# Nanobody variants against brain fatty acid-binding protein

The target is a brain-type fatty acid-binding protein from Autobranchia, a member of a family that carries lipids inside a β-barrel. The binding site spans a helical region, neighbouring strands and loops, and offers both hydrophobic and charged side chains.

Target sequence: MSLVGKWEFVSADNLDQYMESTGVPEALREVARNSKPSMDIVQSGDSWSIKTTVGETVKDTTFKIGEEFESKSLTGQNLKCIVTMEGDKMTEVQTAGDVKVVITREVAGNELVSKMAFGSVVAVVKFAKA

The binder is a 120-residue nanobody (VHH), starting from this sequence: QLQLVESGGGLVQPGGSLRLSCEASGFTVSRNYMAWYRQAPGKQRELVAFILRNGYTGYADSVKGRFTISRDNAKNTVYLQMNSLRPEDTAIYYCAKMEIFGPTPADIYWGKGTPVTVSS

Here is the predicted structure of the unmutated complex.
Amino acid sequence: MSLVGKWEFVSADNLDQYMESTGVPEALREVARNSKPSMDIVQSGDSWSIKTTVGETVKDTTFKIGEEFESKSLTGQNLKCIVTMEGDKMTEVQTAGDVKVVITREVAGNELVSKMAFGSVVAVVKFAKA
Amino acid sequence: QLQLVESGGGLVQPGGSLRLSCEASGFTVSRNYMAWYRQAPGKQRELVAFILRNGYTGYADSVKGRFTISRDNAKNTVYLQMNSLRPEDTAIYYCAKMEIFGPTPADIYWGKGTPVTVSS
Repeated sequence: MSLVGKWEFVSADNLDQYMESTGVPEALREVARNSKPSMDIVQSGDSWSIKTTVGETVKDTTFKIGEEFESKSLTGQNLKCIVTMEGDKMTEVQTAGDVKVVITREVAGNELVSKMAFGSVVAVVKFAKA
Repeated sequence: QLQLVESGGGLVQPGGSLRLSCEASGFTVSRNYMAWYRQAPGKQRELVAFILRNGYTGYADSVKGRFTISRDNAKNTVYLQMNSLRPEDTAIYYCAKMEIFGPTPADIYWGKGTPVTVSS
């Protein structure tokens, strides 16, 4: 099933442990846990766009499969990011020095399931098709 | 056009105080998550303090009790009051506007920075 489309936030599990393990200060964890993003995912060939919206704020992340791009963590670290696809499953690997985070996105039933893994700590964020 | 202009840095002796200012244009500071970061020579930038839209504040452990972030919404300005300064506080200090989209994605817009040197 395709990741393309509009997705509304449903739930997040284990988010505090994930943020603690990746070094996010507690008060920023409060901001992040109360953010309920929606996503608009678009694909054109090997080019992808994920528009993430929280309230009035919109971020458009554009990338090509297999090509490194840069992003920033909540603590301001520069992240090197690479996205790959296996069928309809998207895997994003983010690295900064010794830190490595793996994010997977796939559709399960009627939900987009995003898993964010740092070592053995995994957060799960679920979205429903809008 | 979004701009952040820091001022107030300089040379100060240990135990001294400085007040940094960050004048913003192109957006409203009270409608955004604002922060101060710093970068010492040879180190990555680190978060120092932040202020949420609702006015709640937070601090890095290394500066708690010594630094205070505040804002003046009428002047669209964010401040960092730095007291009891130590040599390890020597860094370039950057004002930041943060856009937070859950635990992972963030956009951070930086000012030009203002240098602070704490030395006897």

Each design makes one swap in the working design, the best so far, and is compared with it. All structures and changes in binding described here are predictions, not measurements. Numbering is sequential along each chain and follows no antibody scheme.

## CDR3 beside the target's strands

The first design carries P105T in CDR3, where the proline only grazes target K59. Predicted affinity rises, and the swap is kept. The threonine rests against K59, while neighbouring binder T104 gains contact with target Y18 and M116. Removing the proline ring may let this stretch of the loop settle closer to the target.

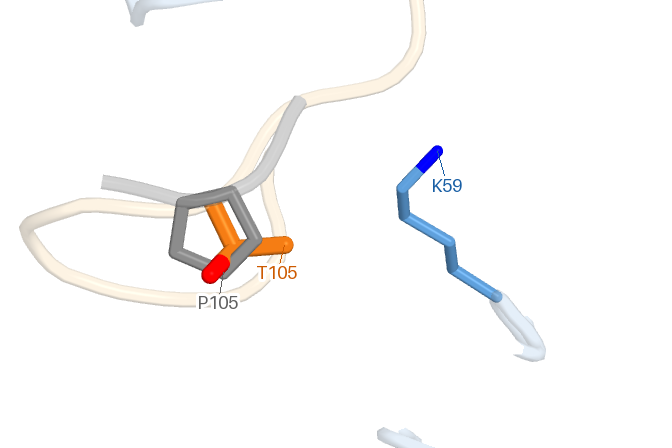
P105T beside target K59, with the old side chain in gray, the new one in orange and the target in blue. Here and below, any dashes link polar atoms that lie close in one sampled model; the text counts only contacts that most of the models share.

## CDR2 and the helical face

Y56R replaces a CDR2 tyrosine that has no lasting contact with the target. The design is predicted to bind more tightly and becomes the working design. The arginine forms a salt bridge with E30 on a target helix. That pairing may help, though the benefit could also come from removing a bulky ring that had no partner.

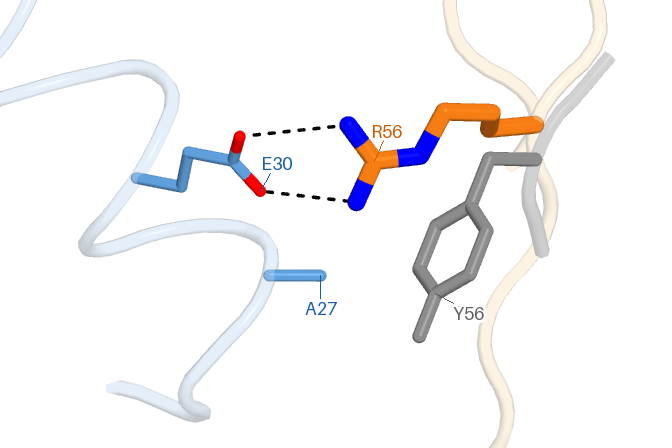
Y56R with target A27 and E30.

F50V shrinks a CDR2 side chain that lies against target A27 and L28. The swap is predicted to boost binding and is carried forward. Valine holds on to L28 alone, but binder L52 picks up A27, binder R56 pairs with target E26, and framework L47 forms a backbone hydrogen bond with target T75. The smaller residue probably lets the surrounding surface sit closer.

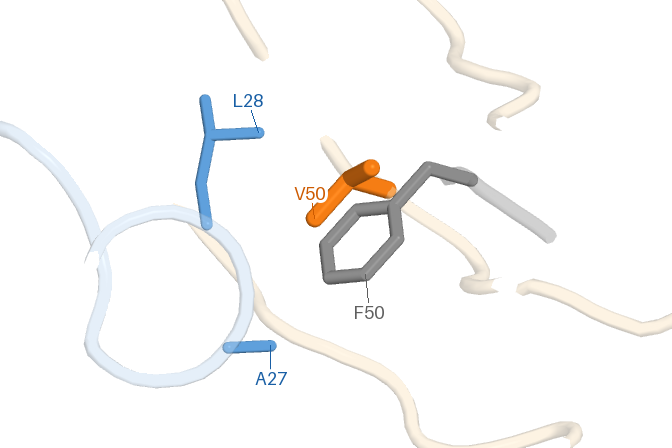
F50V with target A27 and L28.

## CDR3 between the helix and the target's L74 loop

I100P changes a CDR3 isoleucine that contacts target L28, V31 and A32. Predicted affinity rises sharply, and P100 joins T105, R56 and V50 in the working design.

The proline sits against target L74, which binder M98 now reaches too. Binder Y33 moves from target V31 to L28, where binder L52 joins it. Binder R56 loses target E26, and binder F101 loses target T57. Because proline restricts the backbone, it may hold CDR3 in a shape that gathers hydrophobic side chains around L28 and L74.

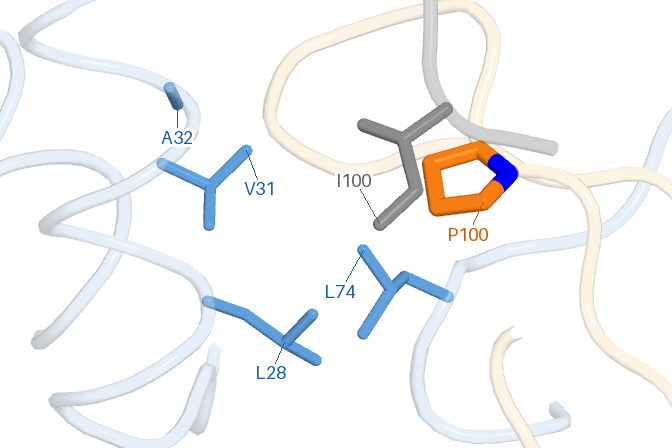
I100P with target L28, V31, A32 and L74.

I108W puts tryptophan near the end of CDR3, where isoleucine leans on target K72. This design is expected to be a much weaker binder, so I108 stays. The tryptophan touches target K72, L74, T75 and G76 and hydrogen-bonds to the backbone of S73. However, framework Y37 loses its hydrogen bond to the L74 backbone and its contact with G76, and binder Y33 slips from target L28 to V31. The large ring seems to win its contacts by displacing more useful ones.

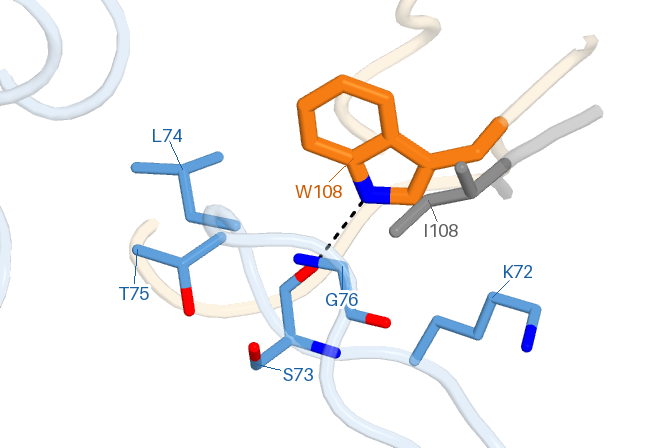
I108W with target K72, S73, L74, T75 and G76.

## The CDR2 edge and the middle of CDR3

T57D adds a negative charge in CDR2, at a threonine that only brushes target A27. Predicted affinity is essentially unchanged, and the swap is not adopted. Aspartate is just as marginal a neighbour of A27, which suggests the charge lies too far out to matter.

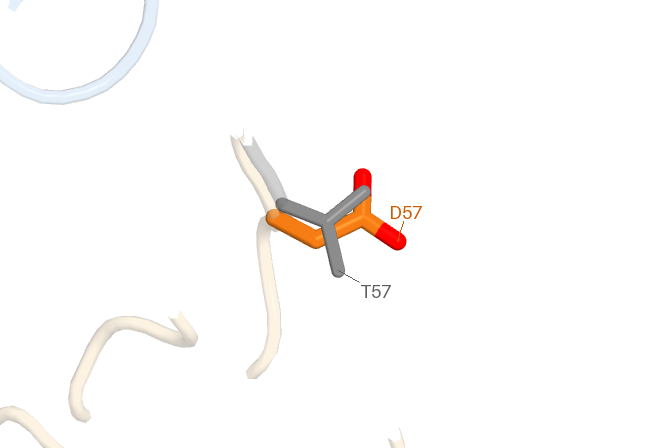
T57D, with no target residue near enough to draw.

P103M replaces a CDR3 proline nestled against the hydrophobic target residues L15, M19 and M116. The design is predicted to bind more weakly and is set aside. Methionine keeps L15 but trades the others for target F9, P37 and V125. Further off, binder Y33 and L52 leave target L28, and binder M98 leaves target L74. A long, flexible side chain may draw the loop out of position where the compact ring holds it steady.

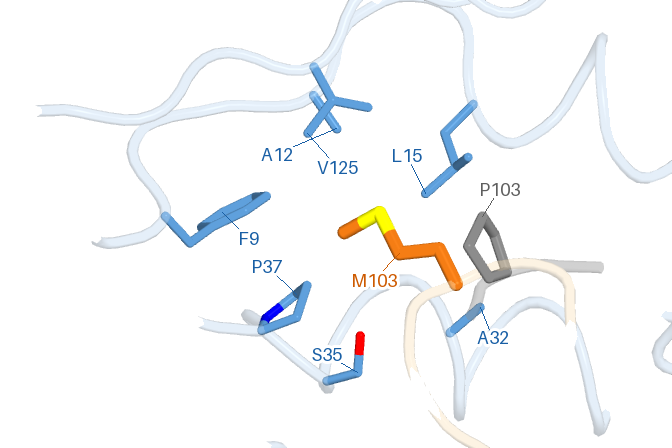
P103M among target residues including F9, L15, P37 and V125.

Y59F removes the hydroxyl from a CDR2 tyrosine that makes glancing contact with target P25. Predicted binding stays about level, and the working design keeps Y59. Phenylalanine engages P25 no more closely, so the hydroxyl appears to contribute little.

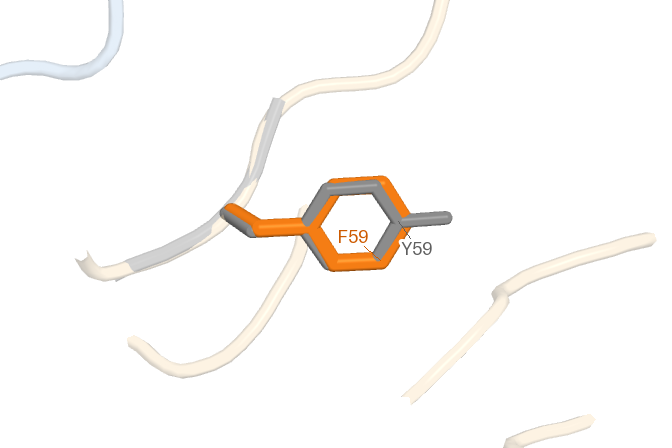
Y59F, with no target residue within drawing range.

T57I tries a hydrophobic side chain in place of the binder threonine that skims target A27. The design is expected to bind about as well as the working design, which stays unchanged. Isoleucine also scarcely reaches A27. With polar, acidic and hydrophobic residues all faring alike, this position probably lies outside the effective interface.

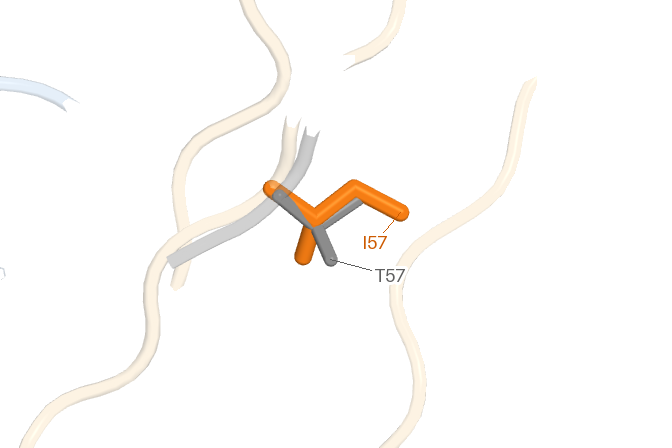
T57I, with no target residue close enough to show.

## Around target L28 and L74

P100V exchanges the CDR3 proline that rests on target L74 for a branched residue of similar size. Predicted affinity falls steeply, and the proline is retained. Valine contacts target V31 and A32 instead, much as isoleucine did, and binder Y33, V50 and L52 all lose target L28. This supports the idea that proline's effect on loop shape matters more than its size.

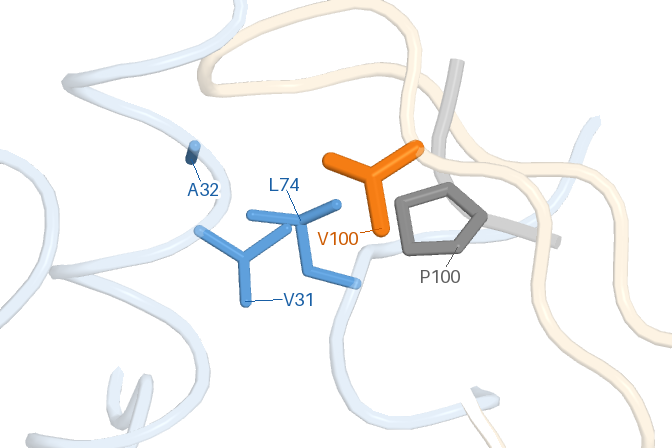
P100V with target V31, A32 and L74.

I108L moves the branch point of the CDR3 side chain that lies along target K72. Predicted affinity holds roughly steady, and I108 remains. Leucine makes the same contact with K72. Taken with the tryptophan result, this suggests the position suits a medium aliphatic residue, with little preference for how it branches.

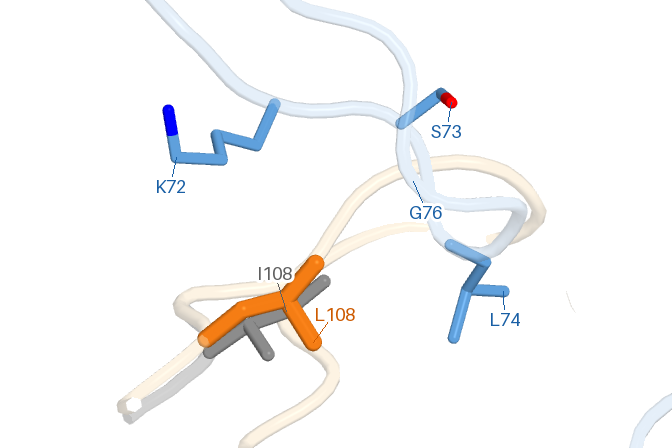
I108L with target K72, S73, L74 and G76.

Y33N puts a small polar residue in CDR1, where tyrosine presses against target L28. The swap is predicted to diminish binding greatly and is dropped. Asparagine makes only faint contact with target V31. Binder L52 also loses L28, while binder M98 and T104 lose target L74 and M19, respectively. The aromatic ring likely covers L28 and braces its neighbours in a way a short amide cannot.

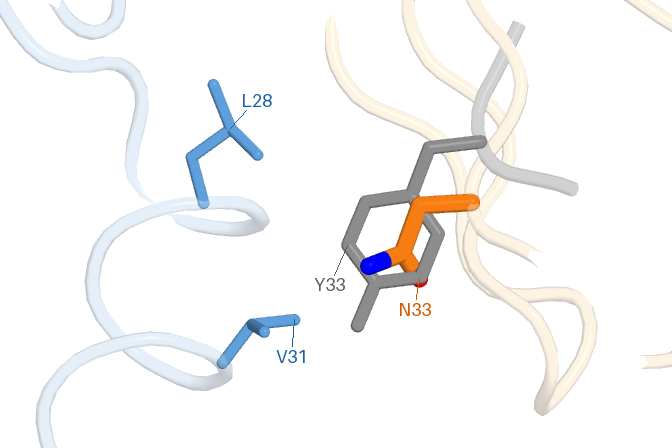
Y33N with target L28 and V31.

R56I removes the CDR2 arginine that forms a salt bridge with target E30. The design is predicted to bind about as tightly as before, and the working design keeps R56. Isoleucine cannot pair with E30 and only grazes target A27. The salt bridge therefore seems dispensable here, and the earlier gain from Y56R may owe more to losing the tyrosine.

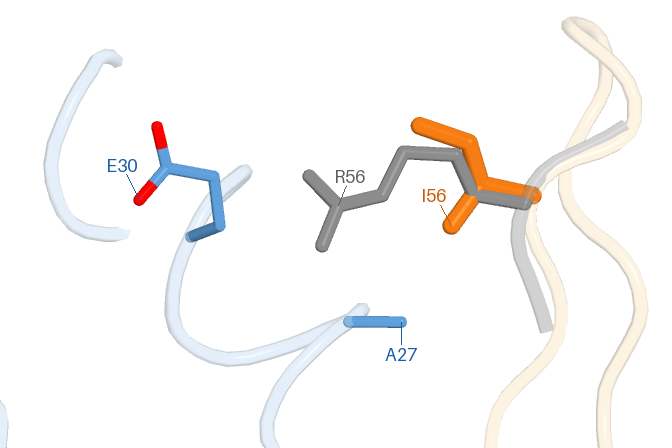
R56I with target A27 and E30.

P100F places an aromatic ring at the CDR3 position where proline meets target L74. The result is expected to be a far weaker binder and is not kept. Phenylalanine reaches target L28 and V31 as well as L74, but binder Y33 leaves L28, and framework Y37 and L47 lose their hydrogen bonds to the backbone of target L74 and T75. Touching L74 is evidently not enough. Proline outperforms isoleucine, valine and phenylalanine, probably because it combines compactness with a constrained backbone.

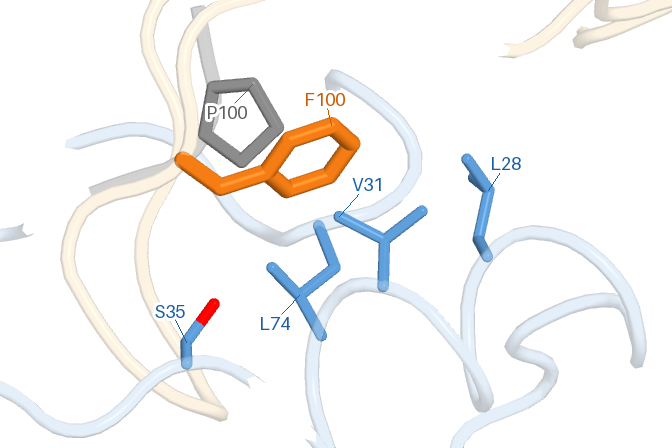
P100F with target L28, V31, S35 and L74.

## Polar residues of CDR3

D107Y replaces an aspartate that lies against target K59 and forms a salt bridge with it. Predicted affinity falls sharply, so D107 stays. Tyrosine finds no stable partner on the target, and the other contacts are unchanged. That points to the lost charge pairing as the likely cause, in contrast to the expendable salt bridge at binder position 56.

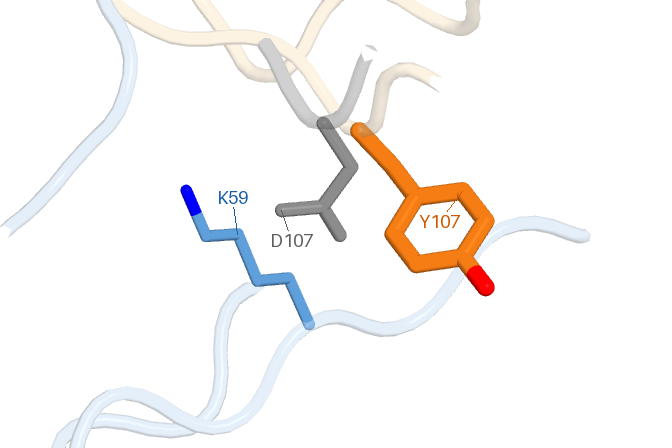
D107Y with target K59.

T104Y enlarges a threonine that fits against target Y18, M19 and T22 and shares a backbone hydrogen bond with target L74. The design is predicted to bind much more weakly, and T104 is retained. Tyrosine preserves the hydrogen bond and the Y18 contact but gives up M19 and T22. Binder L52 and M98 also lose target L28 and L74, respectively. The ring is probably too large for the niche beside the helix.

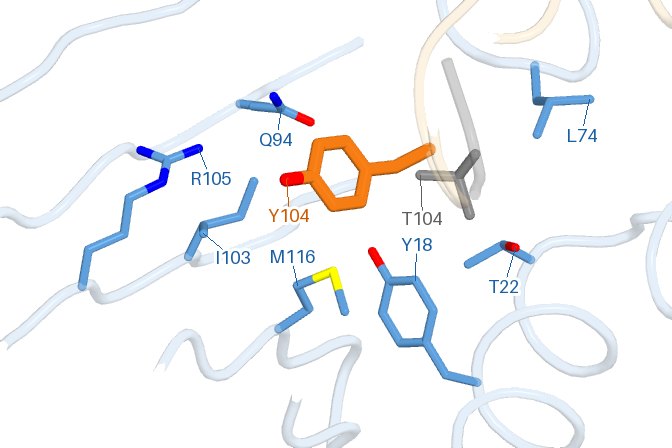
T104Y among target residues including Y18, T22, L74, Q94 and M116.

## The interface as a whole

The best design overall is P105T/Y56R/F50V/I100P. It is predicted to bind far more tightly than the starting design, and its interface is modelled with confidence.

Its sequence: QLQLVESGGGLVQPGGSLRLSCEASGFTVSRNYMAWYRQAPGKQRELVAVILRNGRTGYADSVKGRFTISRDNAKNTVYLQMNSLRPEDTAIYYCAKMEPFGPTTADIYWGKGTPVTVSS

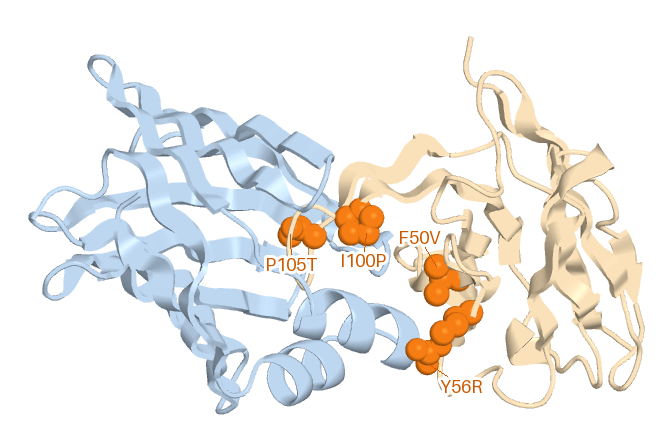
The whole complex, with the target in pale blue, the binder in pale orange and the side chains of P105T/Y56R/F50V/I100P as orange spheres.

The predictions favor a binder that gathers hydrophobic side chains around target L28 and L74. On the binder, that means proline at 100, tyrosine at 33 and a small residue such as valine at 50, supported by L52 and M98. Along CDR3, they favor compact residues facing the target's helix, P103 and T104, then threonine over proline at 105, an acidic residue at 107 for target K59, and isoleucine or leucine at 108 for target K72. The CDR2 edge is more permissive: arginine and isoleucine serve about equally at 56, and the swaps tried at 57 and 59 make little difference.

The changes to avoid are bulky rings at binder positions 100, 104 and 108, replacing P100 or P103, and removing the ring at 33 or the charge at 107. A larger side chain can touch more of the target and still lower predicted affinity, apparently by disturbing the packing around target L28 or the framework's hydrogen bonds to the backbone of target L74 and T75.